# Paired replacements in an antibody Fv directed at a secreted protein

The starting design was an antibody Fv modelled with both variable domains against its target, a secreted protein. All structures and binding effects described here were predicted by computation, not measured.

Target sequence: MTCRLAKWRVRLHVERTRHVDCSAPDPSGALDDAYEYDIYRFVDGERCLIARSYIDTPREAHFLSMEIAGKSRLLKDADLLDPLWLFAQAQLRREGKLQLCWLSGRDNGYEPVPADSTSLE

Starting design: VH: EVQLVQSGAEVKKPGSSVKVSCKASGYTFSDYGISWVRQAPGQGLEWMGVISLSFGIINYAQKFQGRVTITADESTSTAYMELSSLRSEDTAVYYCARGLYSSPHDLGYWGQGTLVTVSS VL: NFMLTQPHSVSESPGKTVTISCTRSSGKIERLGAQWYQQRPGSAPTTVIYEDSFRPSGVPDRFSGSIDSSSNSASLTISGLKTEDEADYYCQSVARYVIYLVFGGGTKLTVL

Modelled complex:
Amino acid sequence: MTCRLAKWRVRLHVERTRHVDCSAPDPSGALDDAYEYDIYRFVDGERCLIARSYIDTPREAHFLSMEIAGKSRLLKDADLLDPLWLFAQAQLRREGKLQLCWLSGRDNGYEPVPADSTSLE
Amino acid sequence: EVQLVQSGAEVKKPGSSVKVSCKASGYTFSDYGISWVRQAPGQGLEWMGVISLSFGIINYAQKFQGRVTITADESTSTAYMELSSLRSEDTAVYYCARGLYSSPHDLGYWGQGTLVTVSS
Amino acid sequence: NFMLTQPHSVSESPGKTVTISCTRSSGKIERLGAQWYQQRPGSAPTTVIYEDSFRPSGVPDRFSGSIDSSSNSASLTISGLKTEDEADYYCQSVARYVIYLVFGGGTKLTVL
């Protein structure tokens, strides 16, 4: 289902799909579990920002990657100011996803998305 | 078929102002930022600033802060750059440019340029 | 806040390969990205590479872009050089945390 904001451009839209993965055993040796989550594709023409929200942590969402013309890349610091990023944040927050993180490529970990960027300058 | 068409060449005296227009067509004007870039004769490209209506942002390069005003008129799909207190070193070709996508980080479509000559 | 340094000129023969470098003085170029523009005499610039390595529609695949994190540089590589590739080439990147674009000084490519 495509979710639209009245203020956002017609070509910006969101595509949400539900997934269930049966993962390989985690490194701790805990029992395999089925991971159920939504994938959000925030689309701007040939660009697509990817986020994921696990069903058992419904207030959280994680930005994962940017796709451009079908090719994935890691997220970059410059993406935080991209209008597509801001659209995606607004959409996720409207759905109650108030705990946002992004896979920054540093130390293979997530970083919090700033709740409110300081004003430019 | 994105097009940016700029106003014609201008000759100005030092101390005056110039206002260059950039008429956009082939896309929804308010969806994209418009940057202004200048190039003095024989010199490189120099970014002056940007307006992004969808983002609600106007940023100027520090060098031009206080002398440049960038505006846009949605009803005519036209961006404007006004540079005041002109000096001879402001002689340059002035370009408007729009990103390939809505990103503010690249300049994928360029106007034809507007020569502004500042002479005593 | 930062500078992008390019060689002033490069030259190479038709059919050969040339690489133009662009070194960023501060902030990591792989985190902030690089674009490349071609400008023929008397013409407006056109984009040949955006987001490090992608080509806009209509740009031949003999143009390629890359990042070298260890030298903090971007590179534009043109293979199978043609005389029509003779132009000025500019790299461009952005500041961190503000919308602010910076161009390199430009490189004149001569195809001999």

Numbering is sequential along each chain. Binder residues are marked VH or VL, and unmarked residues belong to the target.

VH Phe55 rested on helical Pro83 and Leu86, while CDR-H3 reached from Asp44 and Arg47 to Ala78 and Pro83. VL supplied salt bridges to Arg73, Lys76 and Asp77. Each candidate was compared with the parent sequence, the best design up to that point.

## VH serine 54 to methionine, VL arginine 31 to asparagine

VH Ser54 grazed Arg9, whereas VL Arg31 paired with Asp77 and hydrogen-bonded to the backbones of Leu75 and Ser104. Predicted binding was far weaker. No reliable pose emerged, but asparagine probably lacked the reach and charge to replace arginine.

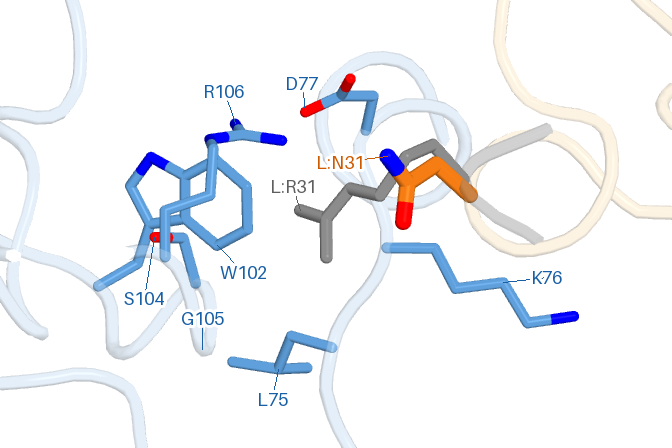
VL arginine 31 to asparagine near Leu75, Asp77 and Ser104, with the old side chain gray, the new one orange and target residues blue. The close-ups each come from a single predicted structure, whose polar contacts are dashed; the discussion ignores those that don't recur across predictions.

## VH serine 30 to tryptophan, VL glutamate 51 to tyrosine

VH Ser30 just reached Arg9, and VL Glu51 lay against Ile68 while forming a salt bridge with Arg73. The candidate was predicted to bind much more weakly and could not be placed with confidence. Either the lost charge or the added bulk may have been responsible.

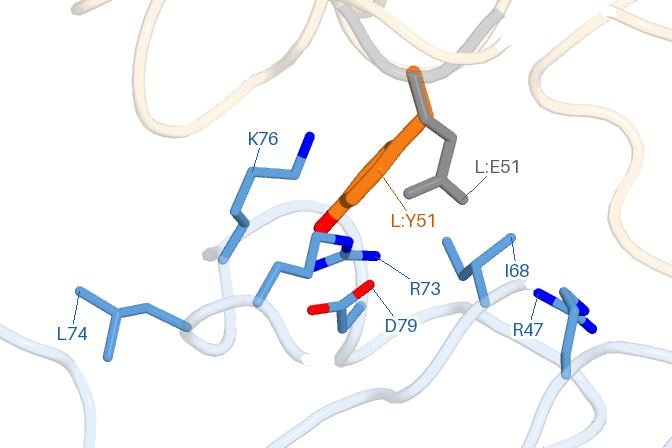
VL glutamate 51 to tyrosine near Ile68 and Arg73, overlaid on the parent's pose.

## VH serine 103 to phenylalanine, VL tyrosine 97 to isoleucine

VH Ser103 brushed Arg47, Asp82 and Pro83, as VL Tyr97 did Leu81 and Leu120. Computed binding weakened sharply, and the pose was uncertain. A nonpolar ring may have fitted poorly among charged neighbors, although the VL replacement could also have contributed.

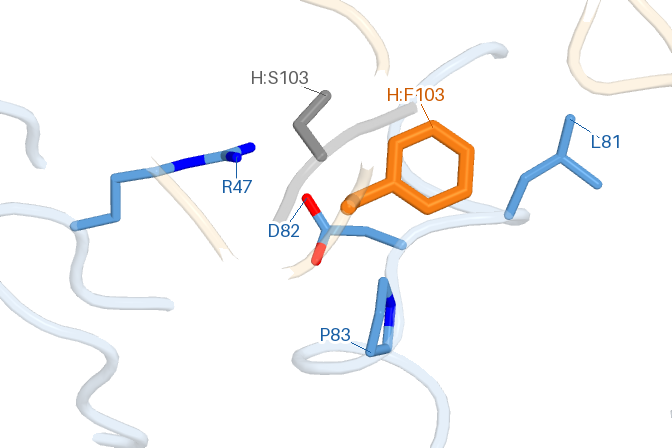
VH serine 103 to phenylalanine beside Arg47, Asp82 and Pro83.

## VH aspartate 31 to glutamate, VL phenylalanine 54 to valine

VH Asp31 formed salt bridges with Arg9 and Arg11, and VL Phe54 covered Ile68 and Lys71. Predicted binding was essentially unchanged, so the parent sequence stayed. Glutamate preserved the bridges and valine still met Ile68, which apparently sufficed.

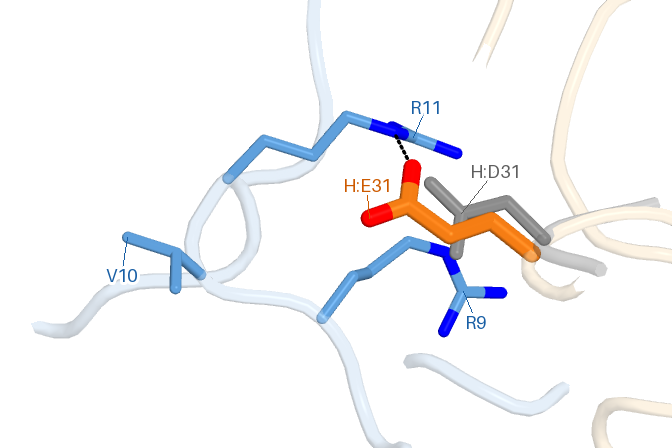
VH aspartate 31 to glutamate beside Arg9 and Arg11.

## VH phenylalanine 55 to isoleucine, VL leucine 32 to proline

VH Phe55 sat on Pro83 and Leu86, while VL Leu32 lightly met Asp77 and Ala78. Far weaker predicted binding followed, without a dependable pose. Proline may have distorted the loop carrying VL Arg31, and isoleucine may have covered the helix less well.

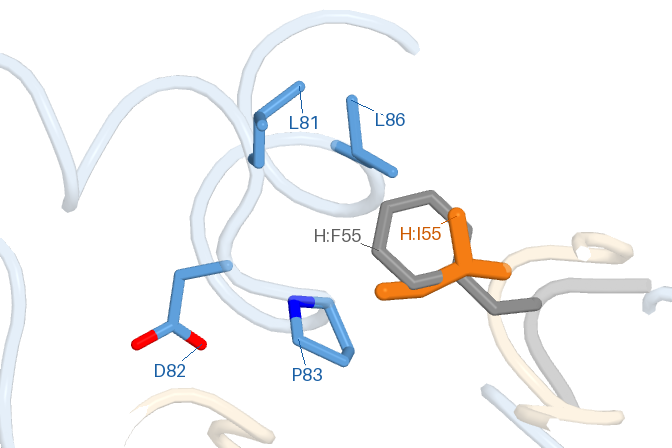
VH phenylalanine 55 to isoleucine near Pro83 and Leu86.

## VH glycine 26 to asparagine, VH proline 104 to leucine

VH Gly26 made no lasting contact, and VH Pro104 lay against Asp82 and Pro83. Predicted binding became far stronger, making this the parent sequence. In a shifted pose, leucine met Pro83 and asparagine grazed Trp8. VH Phe55 gained Leu12 and Phe87, and VH Tyr101 gained Asp44, though VH His105 lost its hydrogen bond to Ala78. Removing proline's constraint perhaps let the Fv settle better, but neither replacement was tested alone.

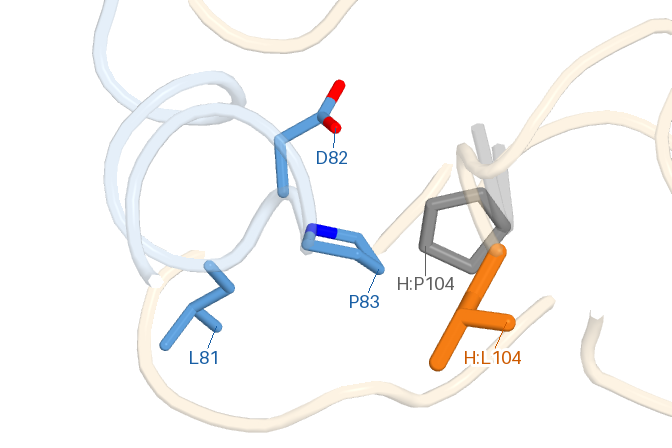
VH proline 104 to leucine beside Asp82 and Pro83.

## VH phenylalanine 55 to leucine, VL isoleucine 99 to phenylalanine

VH Phe55 now contacted Leu12, Pro83, Leu86 and Phe87, and VL Ile99 touched Leu81. This pair weakened modelled binding. The new VL ring kept Leu81, but leucine gave up Leu12 and Phe87, suggesting poorer coverage of the hydrophobic patch. VH Ser102 also lost its hydrogen bond to Arg47.

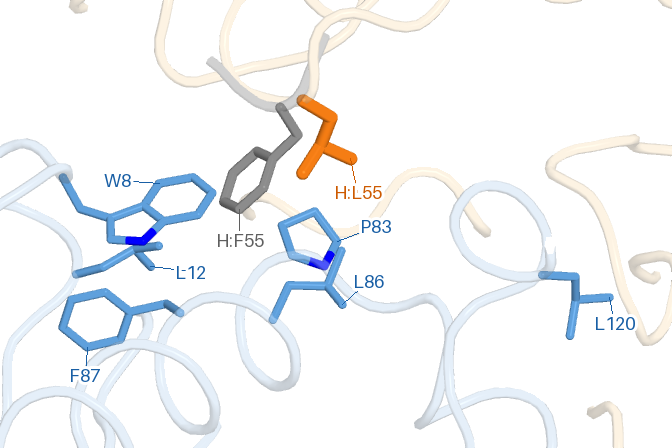
VH phenylalanine 55 to leucine among Leu12, Pro83, Leu86 and Phe87.

## VH tyrosine 27 to methionine, VH serine 102 to histidine

VH Tyr27 leaned on Trp8, and VH Ser102 hydrogen-bonded to Asp44 and Arg47. Binding was predicted to be stronger, and both replacements were carried forward. Methionine made no persistent contact, while histidine retained the Asp44 hydrogen bonds and added packing against Leu12 and Asp44, a plausible source of the gain. VH Phe55 exchanged Leu12 and Phe87 for Trp8 and Val10.

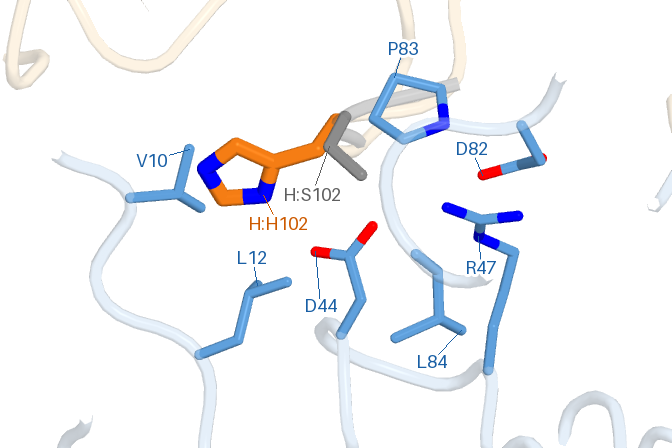
VH serine 102 to histidine near Leu12, Asp44 and Arg47.

## VL arginine 31 to leucine, VL phenylalanine 54 to isoleucine

VL Arg31 engaged Leu75, Asp77 and Ser104, while VL Phe54 spanned Ile68, Ala69 and Lys71. The result was much weaker predicted binding. Isoleucine reached only Ile68. Leucine kept the main-chain bonds to Asp77 and Ala78 but lost the salt bridge and side-chain hydrogen bonds, probably the greater cost.

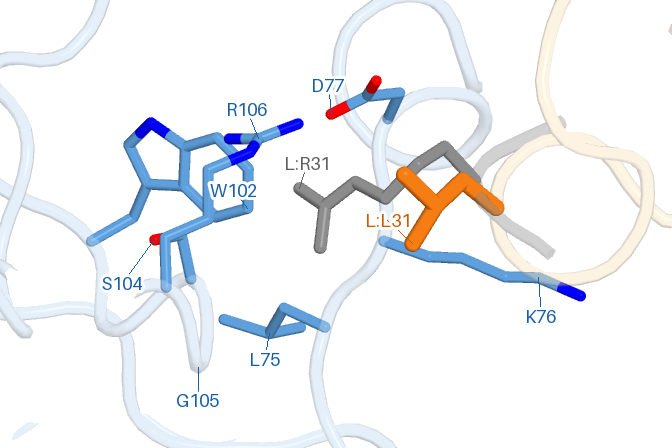
VL arginine 31 to leucine near Leu75, Asp77 and Ser104.

## VH serine 54 to arginine, VH phenylalanine 55 to methionine

VH Ser54 skirted Lys7 through Val10, and VH Phe55 contacted Trp8, Val10, Pro83 and Leu86. Computed binding hardly moved, and neither replacement was kept. Methionine held Pro83 and Leu86 while arginine reached Leu12, possibly offsetting the missing ring.

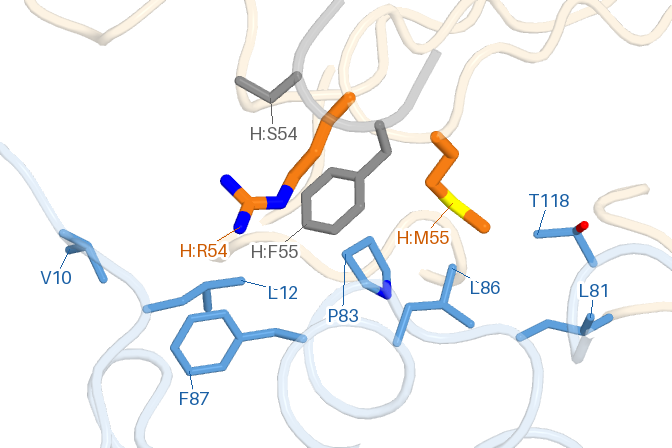
VH serine 54 to arginine and phenylalanine 55 to methionine near Leu12, Pro83 and Leu86.

## VH tyrosine 32 to phenylalanine, VH serine 52 to asparagine

Neither original residue touched the target consistently. Stronger predicted binding made this candidate the parent sequence. The new phenylalanine only grazed Val10, and asparagine Pro83. VH Phe55 returned from Trp8 and Val10 to Leu12 and Phe87, and VH His102 gained Arg11. The new residues' own contacts explained little, so the benefit may have been indirect.

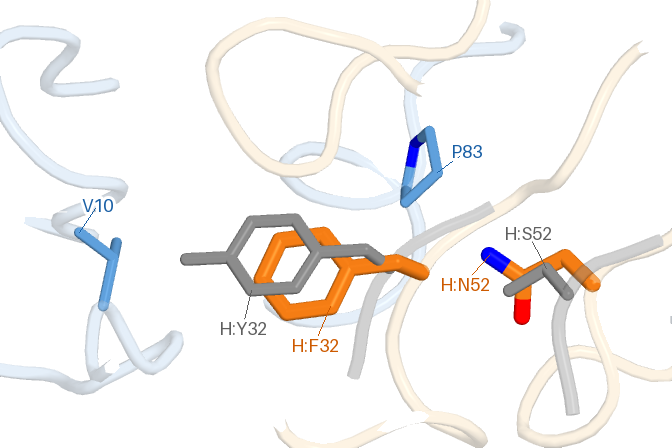
VH tyrosine 32 to phenylalanine and serine 52 to asparagine, with Val10 and Pro83.

## VH phenylalanine 55 to tyrosine, VL valine 98 to leucine

VH Phe55 nestled among Leu12, Pro83, Leu86, Phe87 and Leu120, and VL Val98 brushed Leu81. Modelled binding was far weaker. The pose moved, leaving tyrosine on Trp8 and Pro83, while leucine still only skimmed Leu81. The hydrophobic patch probably accommodated a hydroxyl poorly.

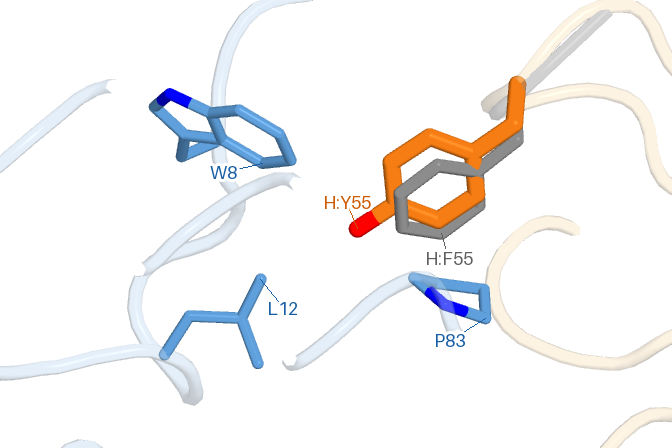
VH phenylalanine 55 to tyrosine near Trp8, Leu12 and Pro83, with the parent overlaid on the new pose.

## VH serine 103 to methionine, VL leucine 32 to proline

VH Ser103 hydrogen-bonded to Asp82, and VL Leu32 rested on Ala78. Together the replacements greatly weakened predicted binding and left no trustworthy pose. Proline was again a suspect, though its effect could not be separated from losing the serine hydroxyl.

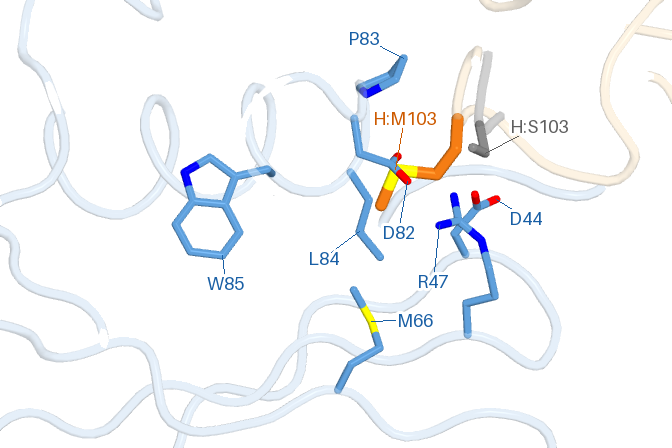
VH serine 103 to methionine near Arg47 and Asp82, overlaid on the parent's pose.

## VL arginine 31 to glutamate, VL tyrosine 97 to valine

VL Arg31 paired with Asp77 despite lying near Arg106, and VL Tyr97 grazed Leu81. Predicted binding was much weaker. Valine made only glancing contacts. Glutamate bridged to Arg106, but this apparently could not repay repulsion from Asp77 and the lost bonds to Leu75 and Ser104.

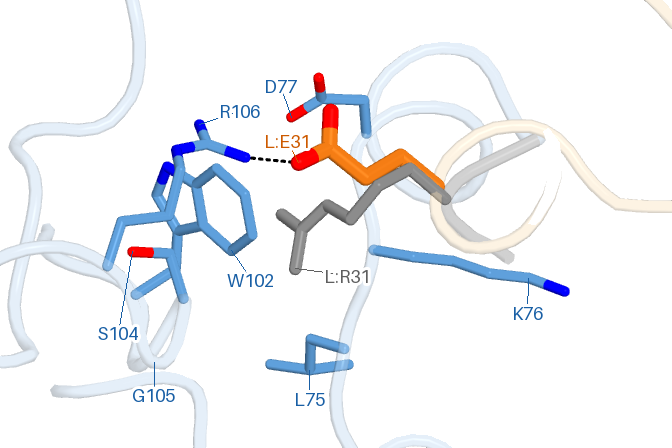
VL arginine 31 to glutamate near Asp77 and Arg106.

## VH serine 103 to arginine, VL tyrosine 97 to phenylalanine

VH Ser103 shared a hydrogen bond with Asp82, while VL Tyr97 just reached Leu81. With predicted binding about level, the parent sequence was retained. Phenylalanine still grazed Leu81, and arginine lay along Arg47 and Asp82, so a long side chain could fit. A new salt bridge between VL Glu51 and Arg47 perhaps balanced the repulsion between the arginines.

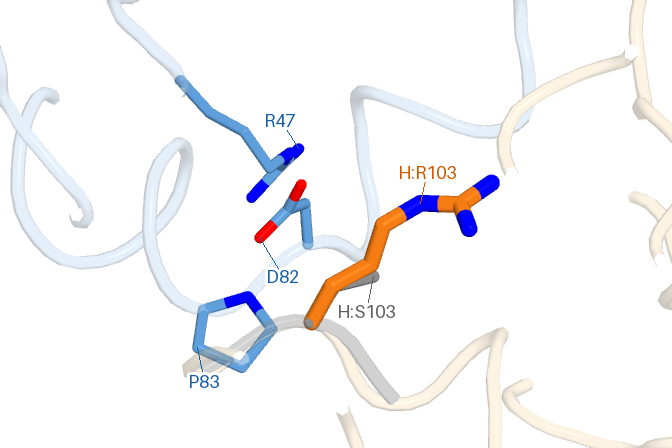
VH serine 103 to arginine beside Arg47, Asp82 and Pro83.

## VH phenylalanine 55 to leucine, VH histidine 105 to valine

VH Phe55 filled the hydrophobic patch, and VH His105 touched Asp82 and hydrogen-bonded to the Ala78 backbone. Computed binding weakened. Leucine retained only Pro83 and Leu86, valine made no stable contact, and VH Ser103 lost its bond to Asp82. Both replacements plausibly contributed.

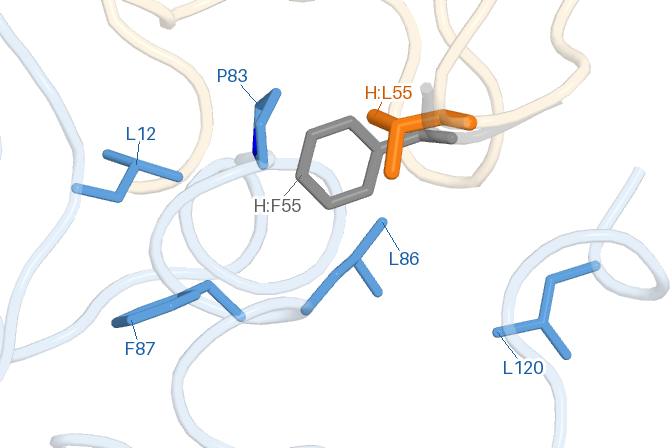
VH phenylalanine 55 to leucine among Leu12, Pro83, Leu86, Phe87 and Leu120.

## VH tyrosine 101 to histidine, VL phenylalanine 54 to isoleucine

VH Tyr101 stretched across Val10, Asp44, Gly45 and Glu46, and VL Phe54 across Ile68, Ala69 and Lys71. The candidate had weaker predicted binding. Histidine met Glu46 and Arg47, and isoleucine only Ile68. The smaller side chains probably lost more than was recovered by new contacts around Arg9 and Val10.

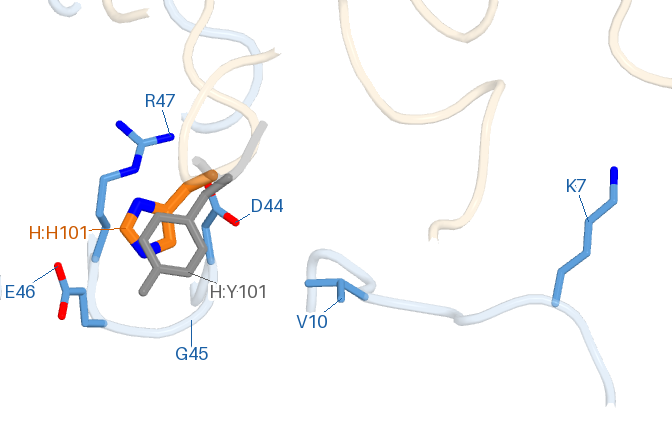
VH tyrosine 101 to histidine near Val10, Asp44, Glu46 and Arg47.

## The resulting design and the target's preferences

The best design combined six VH replacements: glycine 26 to asparagine, tyrosine 27 to methionine, tyrosine 32 to phenylalanine, serine 52 to asparagine, serine 102 to histidine and proline 104 to leucine. Its predicted binding was far stronger than the starting design's, and its interface was modelled with confidence.

Final design: VH: EVQLVQSGAEVKKPGSSVKVSCKASNMTFSDFGISWVRQAPGQGLEWMGVINLSFGIINYAQKFQGRVTITADESTSTAYMELSSLRSEDTAVYYCARGLYHSLHDLGYWGQGTLVTVSS VL: NFMLTQPHSVSESPGKTVTISCTRSSGKIERLGAQWYQQRPGSAPTTVIYEDSFRPSGVPDRFSGSIDSSSNSASLTISGLKTEDEADYYCQSVARYVIYLVFGGGTKLTVL

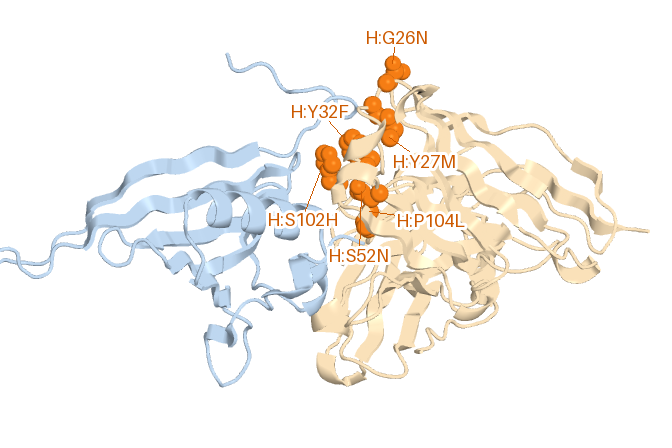
The final complex, with the target pale blue, the binder pale orange and side chains differing from the start as orange spheres.

Because replacements came in pairs, preferences at single positions remain inferences. The predictions favored phenylalanine at VH 55, on the hydrophobic patch around Pro83 and Leu86. In CDR-H3 they favored the broad ring of VH Tyr101, histidine at VH 102 against Asp44, leucine at VH 104 on Pro83, and VH His105 bonded to Ala78. VH 103 accepted polar serine or arginine beside Asp82.

In VL, they favored arginine at position 31 for Asp77 and the nearby backbone, and an acidic residue at position 51 facing Arg73 and Lys76. Support for the ring of VL Phe54 was less clear, since valine was once tolerated.

The predictions argued against candidates with a neutral or acidic residue at VL 31, proline at VL 32, large nonpolar residues at VH 103, or tyrosine or a branched aliphatic residue at VH 55.